Side-chain replacements in a nanobody against a CatB-related O-acetyltransferase

The target is a bacterial CatB-related O-acetyltransferase. The site on it combines a helix near the end of the chain with neighbouring strands and loops.

Target sequence: MAGRDERKERDLAWLERNELRRVLPRYAIGRGSYGNPSVQFEDEGGVLVVGQFCSIAEGVQILLGGEHRADWVTTYPFNVRLRSAWGIAGHPRSKGDVVIGHDVWVGMDVVIMSGVTIGNGAVIGARAVVTRDVPAYGIVAGNPARLVRYRFEAETIARLQALAWWDWPDERIERFVPLMLSGDVAGFLRAAGG

Starting nanobody: DVQLVESGGGLVQAGGSLRLSCAASGFTVSKYDLYWGRQAPGKGREWVSGILWYDGATAYASSVKGRFTISRDNAKNTLYLQMNNLKPEDTALYYCARADYSPFKSDYWGQGTQVTVSS

Structure prediction before any mutation:
Amino acid sequence: MAGRDERKERDLAWLERNELRRVLPRYAIGRGSYGNPSVQFEDEGGVLVVGQFCSIAEGVQILLGGEHRADWVTTYPFNVRLRSAWGIAGHPRSKGDVVIGHDVWVGMDVVIMSGVTIGNGAVIGARAVVTRDVPAYGIVAGNPARLVRYRFEAETIARLQALAWWDWPDERIERFVPLMLSGDVAGFLRAAGG
Amino acid sequence: DVQLVESGGGLVQAGGSLRLSCAASGFTVSKYDLYWGRQAPGKGREWVSGILWYDGATAYASSVKGRFTISRDNAKNTLYLQMNNLKPEDTALYYCARADYSPFKSDYWGQGTQVTVSS
Repeated sequence: MAGRDERKERDLAWLERNELRRVLPRYAIGRGSYGNPSVQFEDEGGVLVVGQFCSIAEGVQILLGGEHRADWVTTYPFNVRLRSAWGIAGHPRSKGDVVIGHDVWVGMDVVIMSGVTIGNGAVIGARAVVTRDVPAYGIVAGNPARLVRYRFEAETIARLQALAWWDWPDERIERFVPLMLSGDVAGFLRAAGG
Repeated sequence: DVQLVESGGGLVQAGGSLRLSCAASGFTVSKYDLYWGRQAPGKGREWVSGILWYDGATAYASSVKGRFTISRDNAKNTLYLQMNNLKPEDTALYYCARADYSPFKSDYWGQGTQVTVSS
């Protein structure tokens, strides 16, 4: 057996074990997304939503809450510590749901904060800390994460989003894979009717 | 609830102008990528123009470049399409839409406004 075929078999087995729907069955997750992120503070009211065909690298953490109140007199959770204060709500807080769109690449050791929406086709650089929404097809990096550039010009982004190839049936996706695995975005859009 | 309501369509002579409006409610227009599409009778939907939320960059289909201008007014929560030098082939139902990122939601769009260009 050729060594390249053995490596691809191992990689495929890993993807199948780490299908995100299997790893995180409690959340709404699209077809083809994979990874094994650590989802924290799951019982604080926020939910995770992930689109189709996302690649989530190792060491990614997604925080659905756990934010102490730096805008209150104290950051200490007296409303847990003291039984007499159990009725006081609002600490810790969640800024809301985390939404990851379609065709997103989340790099190694990224942290995503609660209430963040990551647009379709975005790229999150390794070890970024995402504290704000990420635009579609934006490449962000750093702590806090900031836009480095877009993957494509505005017209291309608009056409790819309208085409929404991630919603295609598997058979159509397979036919277009040779173009999708290339730098010829204009040719892909032309052939797909976008 | 998210709503998009288009207006400003009508009957116009070739070479004339129209300004379409898309009033949005249930979301803030400056926080979403928005676009105009159109559908002529017996034809599929055609993307016309878009505006990206992050930097306000605009894009146009080749058939309308130089004639149409997309813009937004964040204070009025409204998207616009200025259409100049209209041609009979611009006759269509024009609709605005908001891109959505959820795996289980389609794009939000309005019911549209009819533009008819007579020769």

Everything said here about binding, structures and outcomes alike, comes from computational prediction rather than measurement. Numbering is sequential along each chain, not by an antibody scheme. Each variant is made from, and compared with, the best design so far, called the parent.

1. What does F to Y at position 104, in CDR3, do? Result: The replacement is expected to make little difference, and the parent stays. Either ring rests against target A28, so the added hydroxyl seems to be tolerated without finding a use.

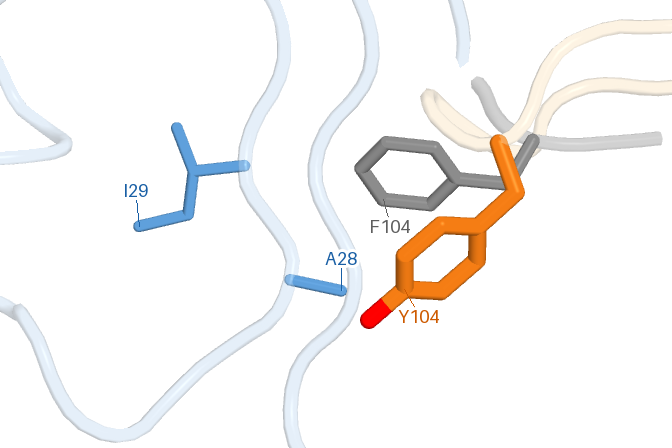
F to Y at position 104, with the old side chain in gray, the new one in orange and target A28 and I29 in blue. The close-ups each come from a single predicted structure, whose polar contacts are dashed; the text counts only contacts that most of the models share.

2. How does W to L at position 53, in CDR2, fare? Result: It is expected to hurt badly. The tryptophan lies against target D133 and P135, whereas the leucine variant cannot be placed reliably on the target. A broad aromatic face suits a proline ring, and a smaller, branched side chain probably cannot cover the same surface.

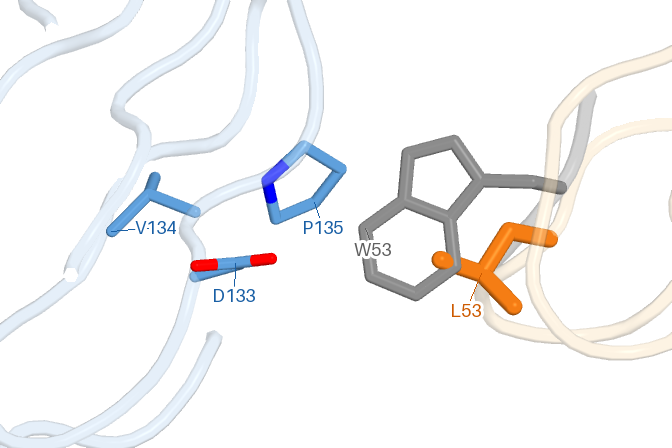
W to L at position 53, with target D133, V134 and P135.

3. What about D to P at position 55, also in CDR2? Result: This is expected to hurt greatly. The aspartate only grazes target Y150, yet with proline the binding arrangement becomes uncertain. So slight a contact hardly explains the loss; proline may restrict the backbone and distort the loop carrying binder W53 and Y54.

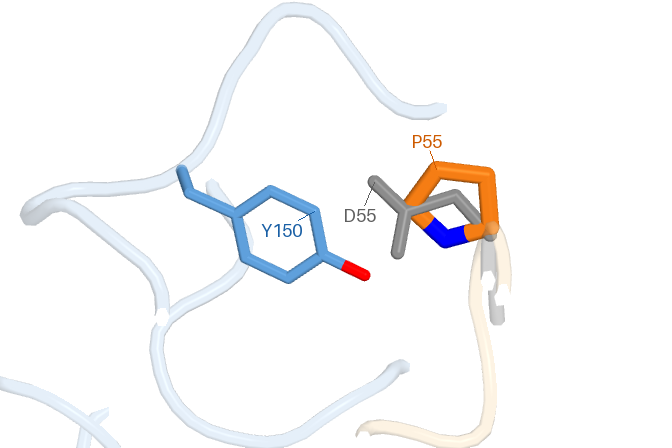
D to P at position 55, laid onto the parent's pose, with target Y150.

4. What follows from Y to F at position 101, in CDR3? Result: The change is expected to hurt severely. The tyrosine sits against target G101, T117, G119 and N120, while phenylalanine yields no dependable complex. Only the hydroxyl is removed, which suggests a polar role for it, although the contacts identify no hydrogen-bond partner.

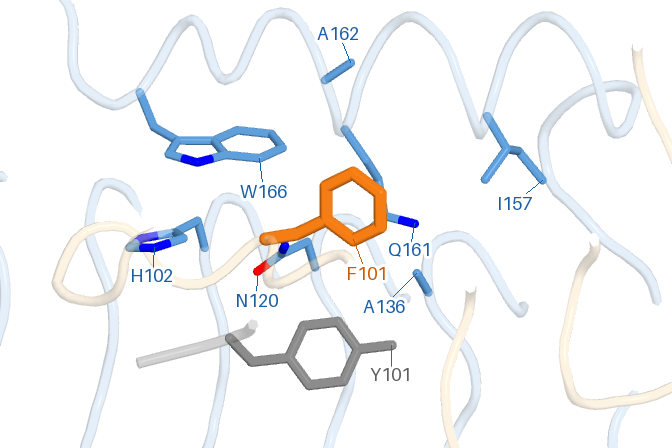
Y to F at position 101, laid onto the parent's pose, with target residues including H102, N120 and Q161.

5. And D to N at position 107, in CDR3? Result: This is expected to help greatly, and the variant becomes the parent. The aspartate has no consistent target contact, and the asparagine just brushes target A164, too little to explain the gain. One possibility is that removing a negative charge eases the approach to a surface bearing target D167.

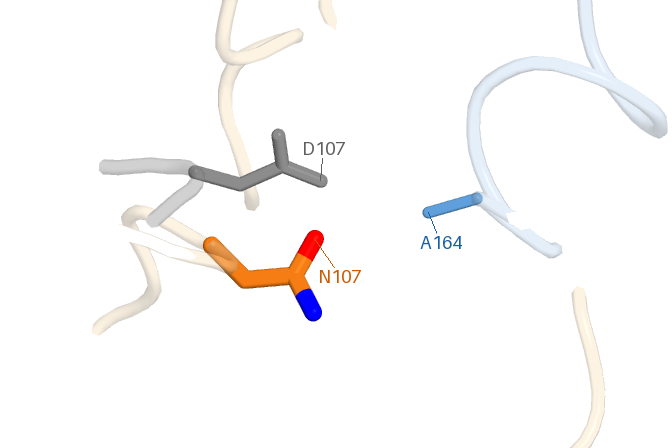
D to N at position 107, with target A164.

6. What happens with A to Y at position 59, in CDR2? Result: Tyrosine is expected to hurt a great deal. The alanine fits against target E155 on the helix, but the variant has no well-defined placement. There is probably too little room for a large ring.

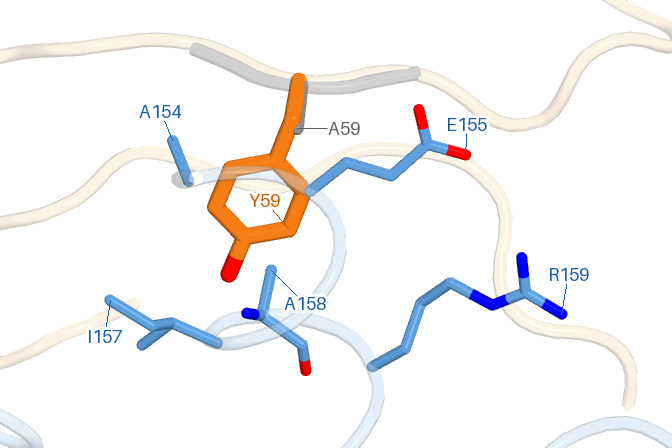
A to Y at position 59, laid onto the parent's pose, with target residues including A154, E155 and A158.

7. Does S to K at position 106, in CDR3, alter anything? Result: No real change is expected, so serine stays. The serine lies against target D167, which the lysine only skims. Opposite charges can attract, but no salt bridge appears, perhaps because the long, flexible side chain is poorly placed to form one.

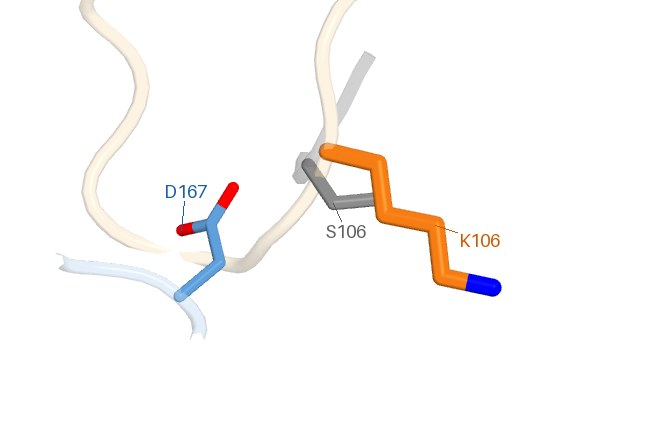
S to K at position 106, with target D167.

8. Where does D to Q at position 33, in CDR1, lead? Result: It is expected to hurt sharply. The aspartate nestles against target Q161 and hydrogen-bonds to it; with glutamine, no trustworthy arrangement emerges. Glutamine can also form hydrogen bonds, so aspartate's shorter reach or its charge is likely what matters.

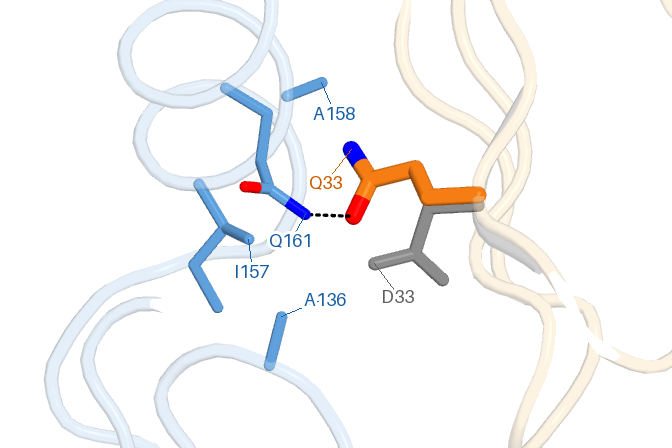
D to Q at position 33, with target A136, I157, A158 and Q161.

9. What comes of W to R at position 53? Result: Arginine is expected to hurt badly. It forms a salt bridge with target D133, replacing the tryptophan's close fit against D133 and P135. The charge pair apparently cannot repay the lost ring contact, as often happens where water competes for charged groups.

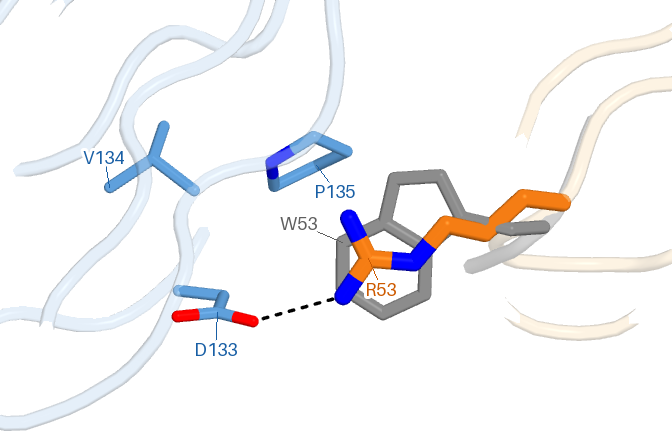
W to R at position 53, with target D133, V134 and P135.

10. How does Y to I at position 101 compare? Result: The replacement is expected to hurt greatly. Isoleucine keeps target T117 and N120 and adds V99, but gives up G101 and G119. Elsewhere, binder D55 settles against target Y150, while binder P103 loses target G30. Together with the phenylalanine variant, this suggests that hydrophobic bulk alone cannot stand in for tyrosine.

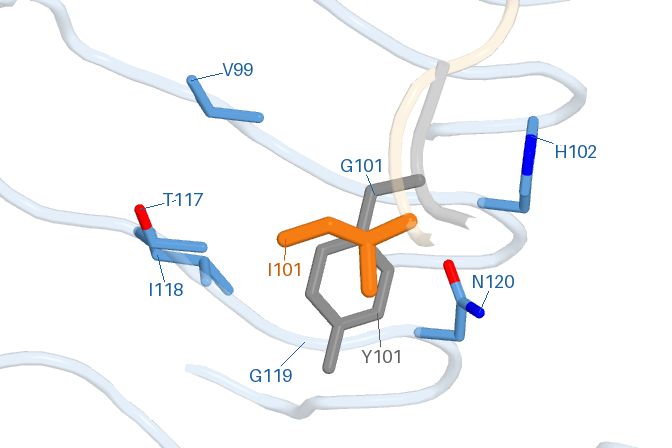
Y to I at position 101, with target residues including V99, G101, T117, G119 and N120.

11. What is the effect of W to V at position 53? Result: It is expected to hurt severely. Without the tryptophan against target D133 and P135, the nanobody has no convincing position. Valine, like leucine, is hydrophobic but presumably lacks the flat breadth this patch favors.

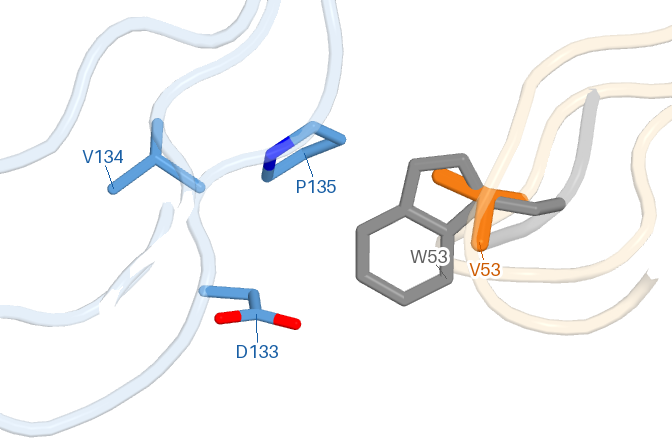
W to V at position 53, with target D133, V134 and P135.

12. What does Y to G at position 54, in CDR2, bring? Result: Glycine is expected to hurt a great deal. The tyrosine covers target P135 and L147, and the variant cannot be positioned with any certainty. Removing the ring probably uncovers this nonpolar patch and may also loosen the loop.

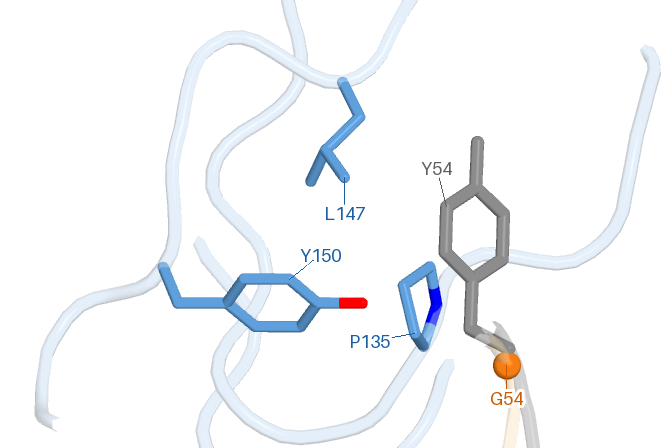
Y to G at position 54, with target P135, L147 and Y150.

13. How about P to K at position 103, in CDR3? Result: This is expected to hurt badly. The proline tucks against target A28, I29, G30, V49, V50 and G51, whereas lysine holds no lasting contact. The backbone hydrogen bond from binder S102 to target H102 also disappears. The compact ring seems both to fit this surface and to brace the loop.

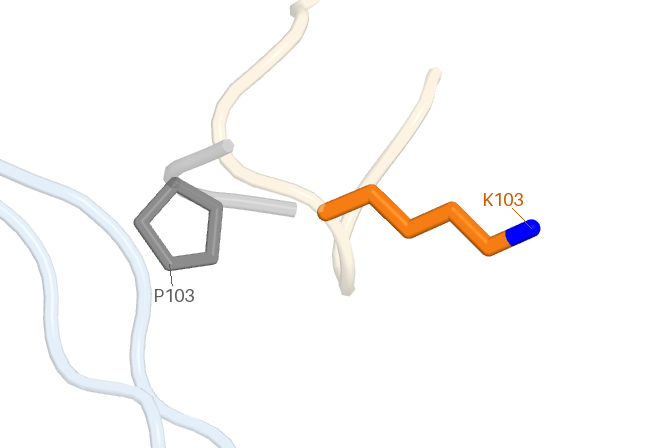
P to K at position 103, with the parent laid onto the variant's pose.

14. What happens with D to S at position 100, in CDR3? Result: Serine is expected to help greatly, and this variant, which retains N107, becomes the parent. The backbone hydrogen bond to target N120 persists and is joined by one to target H102. Farther off, binder K31 gains a salt bridge with target D133, and binder L52 meets target Y150. Since the gains involve backbone and other residues, the smaller, uncharged side chain may act indirectly, letting the nanobody seat better.

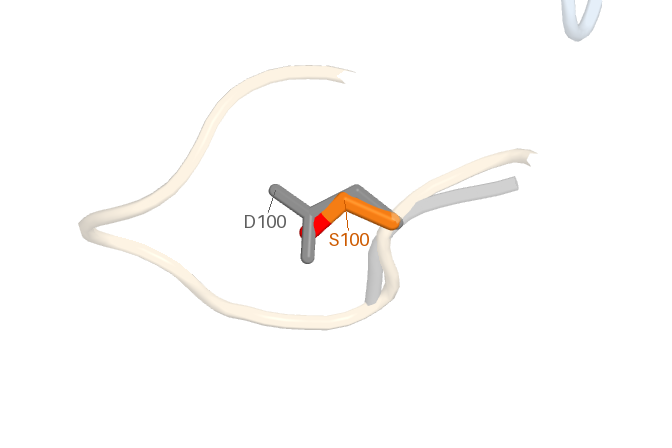
Close-up of D to S at position 100.

15. On this parent, what does W to R at position 53 do? Result: It is again expected to hurt sharply. Where tryptophan lies against target D133 and P135, arginine only brushes these and V134. The contacts of binder K31 with target D133 and binder L52 with target Y150 are lost too, suggesting that the tryptophan helps position its neighbours.

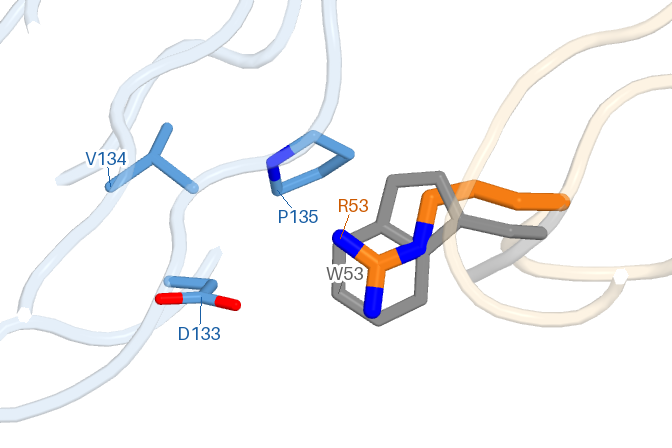
W to R at position 53 in the parent carrying S100, with target D133, V134 and P135.

16. What follows from A to F at position 57, in CDR2? Result: The expected effect is about neutral, and alanine stays. Light contact with target A154 gives way to a ring resting on target Y150. The contacts do not explain why this brings no gain, but extra contact evidently need not improve a design.

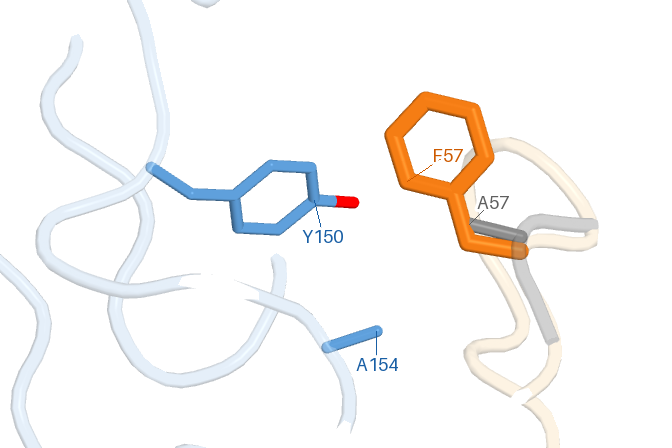
A to F at position 57, with target Y150 and A154.

The best design overall is variant 14. It carries D to S at position 100 and D to N at position 107, which together are expected to help greatly relative to the start.

Final nanobody: DVQLVESGGGLVQAGGSLRLSCAASGFTVSKYDLYWGRQAPGKGREWVSGILWYDGATAYASSVKGRFTISRDNAKNTLYLQMNNLKPEDTALYYCARASYSPFKSNYWGQGTQVTVSS

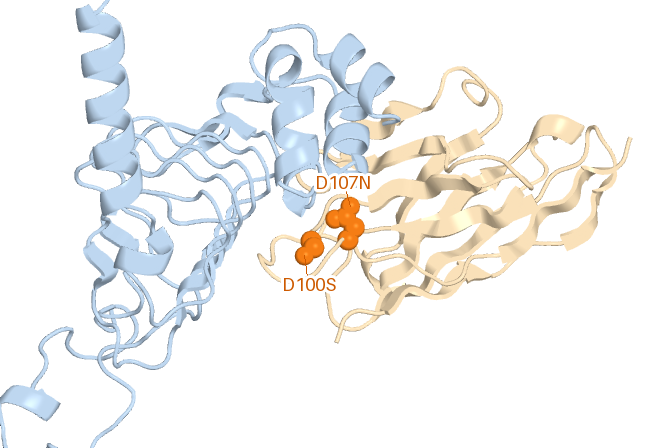
The whole final complex, with the target in pale blue, the binder in pale orange and the side chains that differ from the start as orange spheres.

What, then, does this target want from a binder? In CDR3, the predictions favor tyrosine at 101, hydroxyl included, against target T117 to N120, and compact proline at 103 near target A28 and V50. They prefer neutral, polar S100 and N107 to aspartates; in the final complex, binder N107 hydrogen-bonds to the backbone of target Q161.

In CDR2, they favor aromatic W53 and Y54 around target P135. Along the target helix, they favor a small binder residue at 59 and aspartate at 33 to meet target Q161, so not every negative charge is worth removing. Binder framework W47 also lies against this helix, though no variant tests it.

The predictions argue against trading the rings at 53, 54 or 103 for smaller or charged side chains, even for a salt bridge, and against bulk at 59 or proline at 55. Binder positions 57, 104 and 106 tolerate the replacements tried, with no expected gain.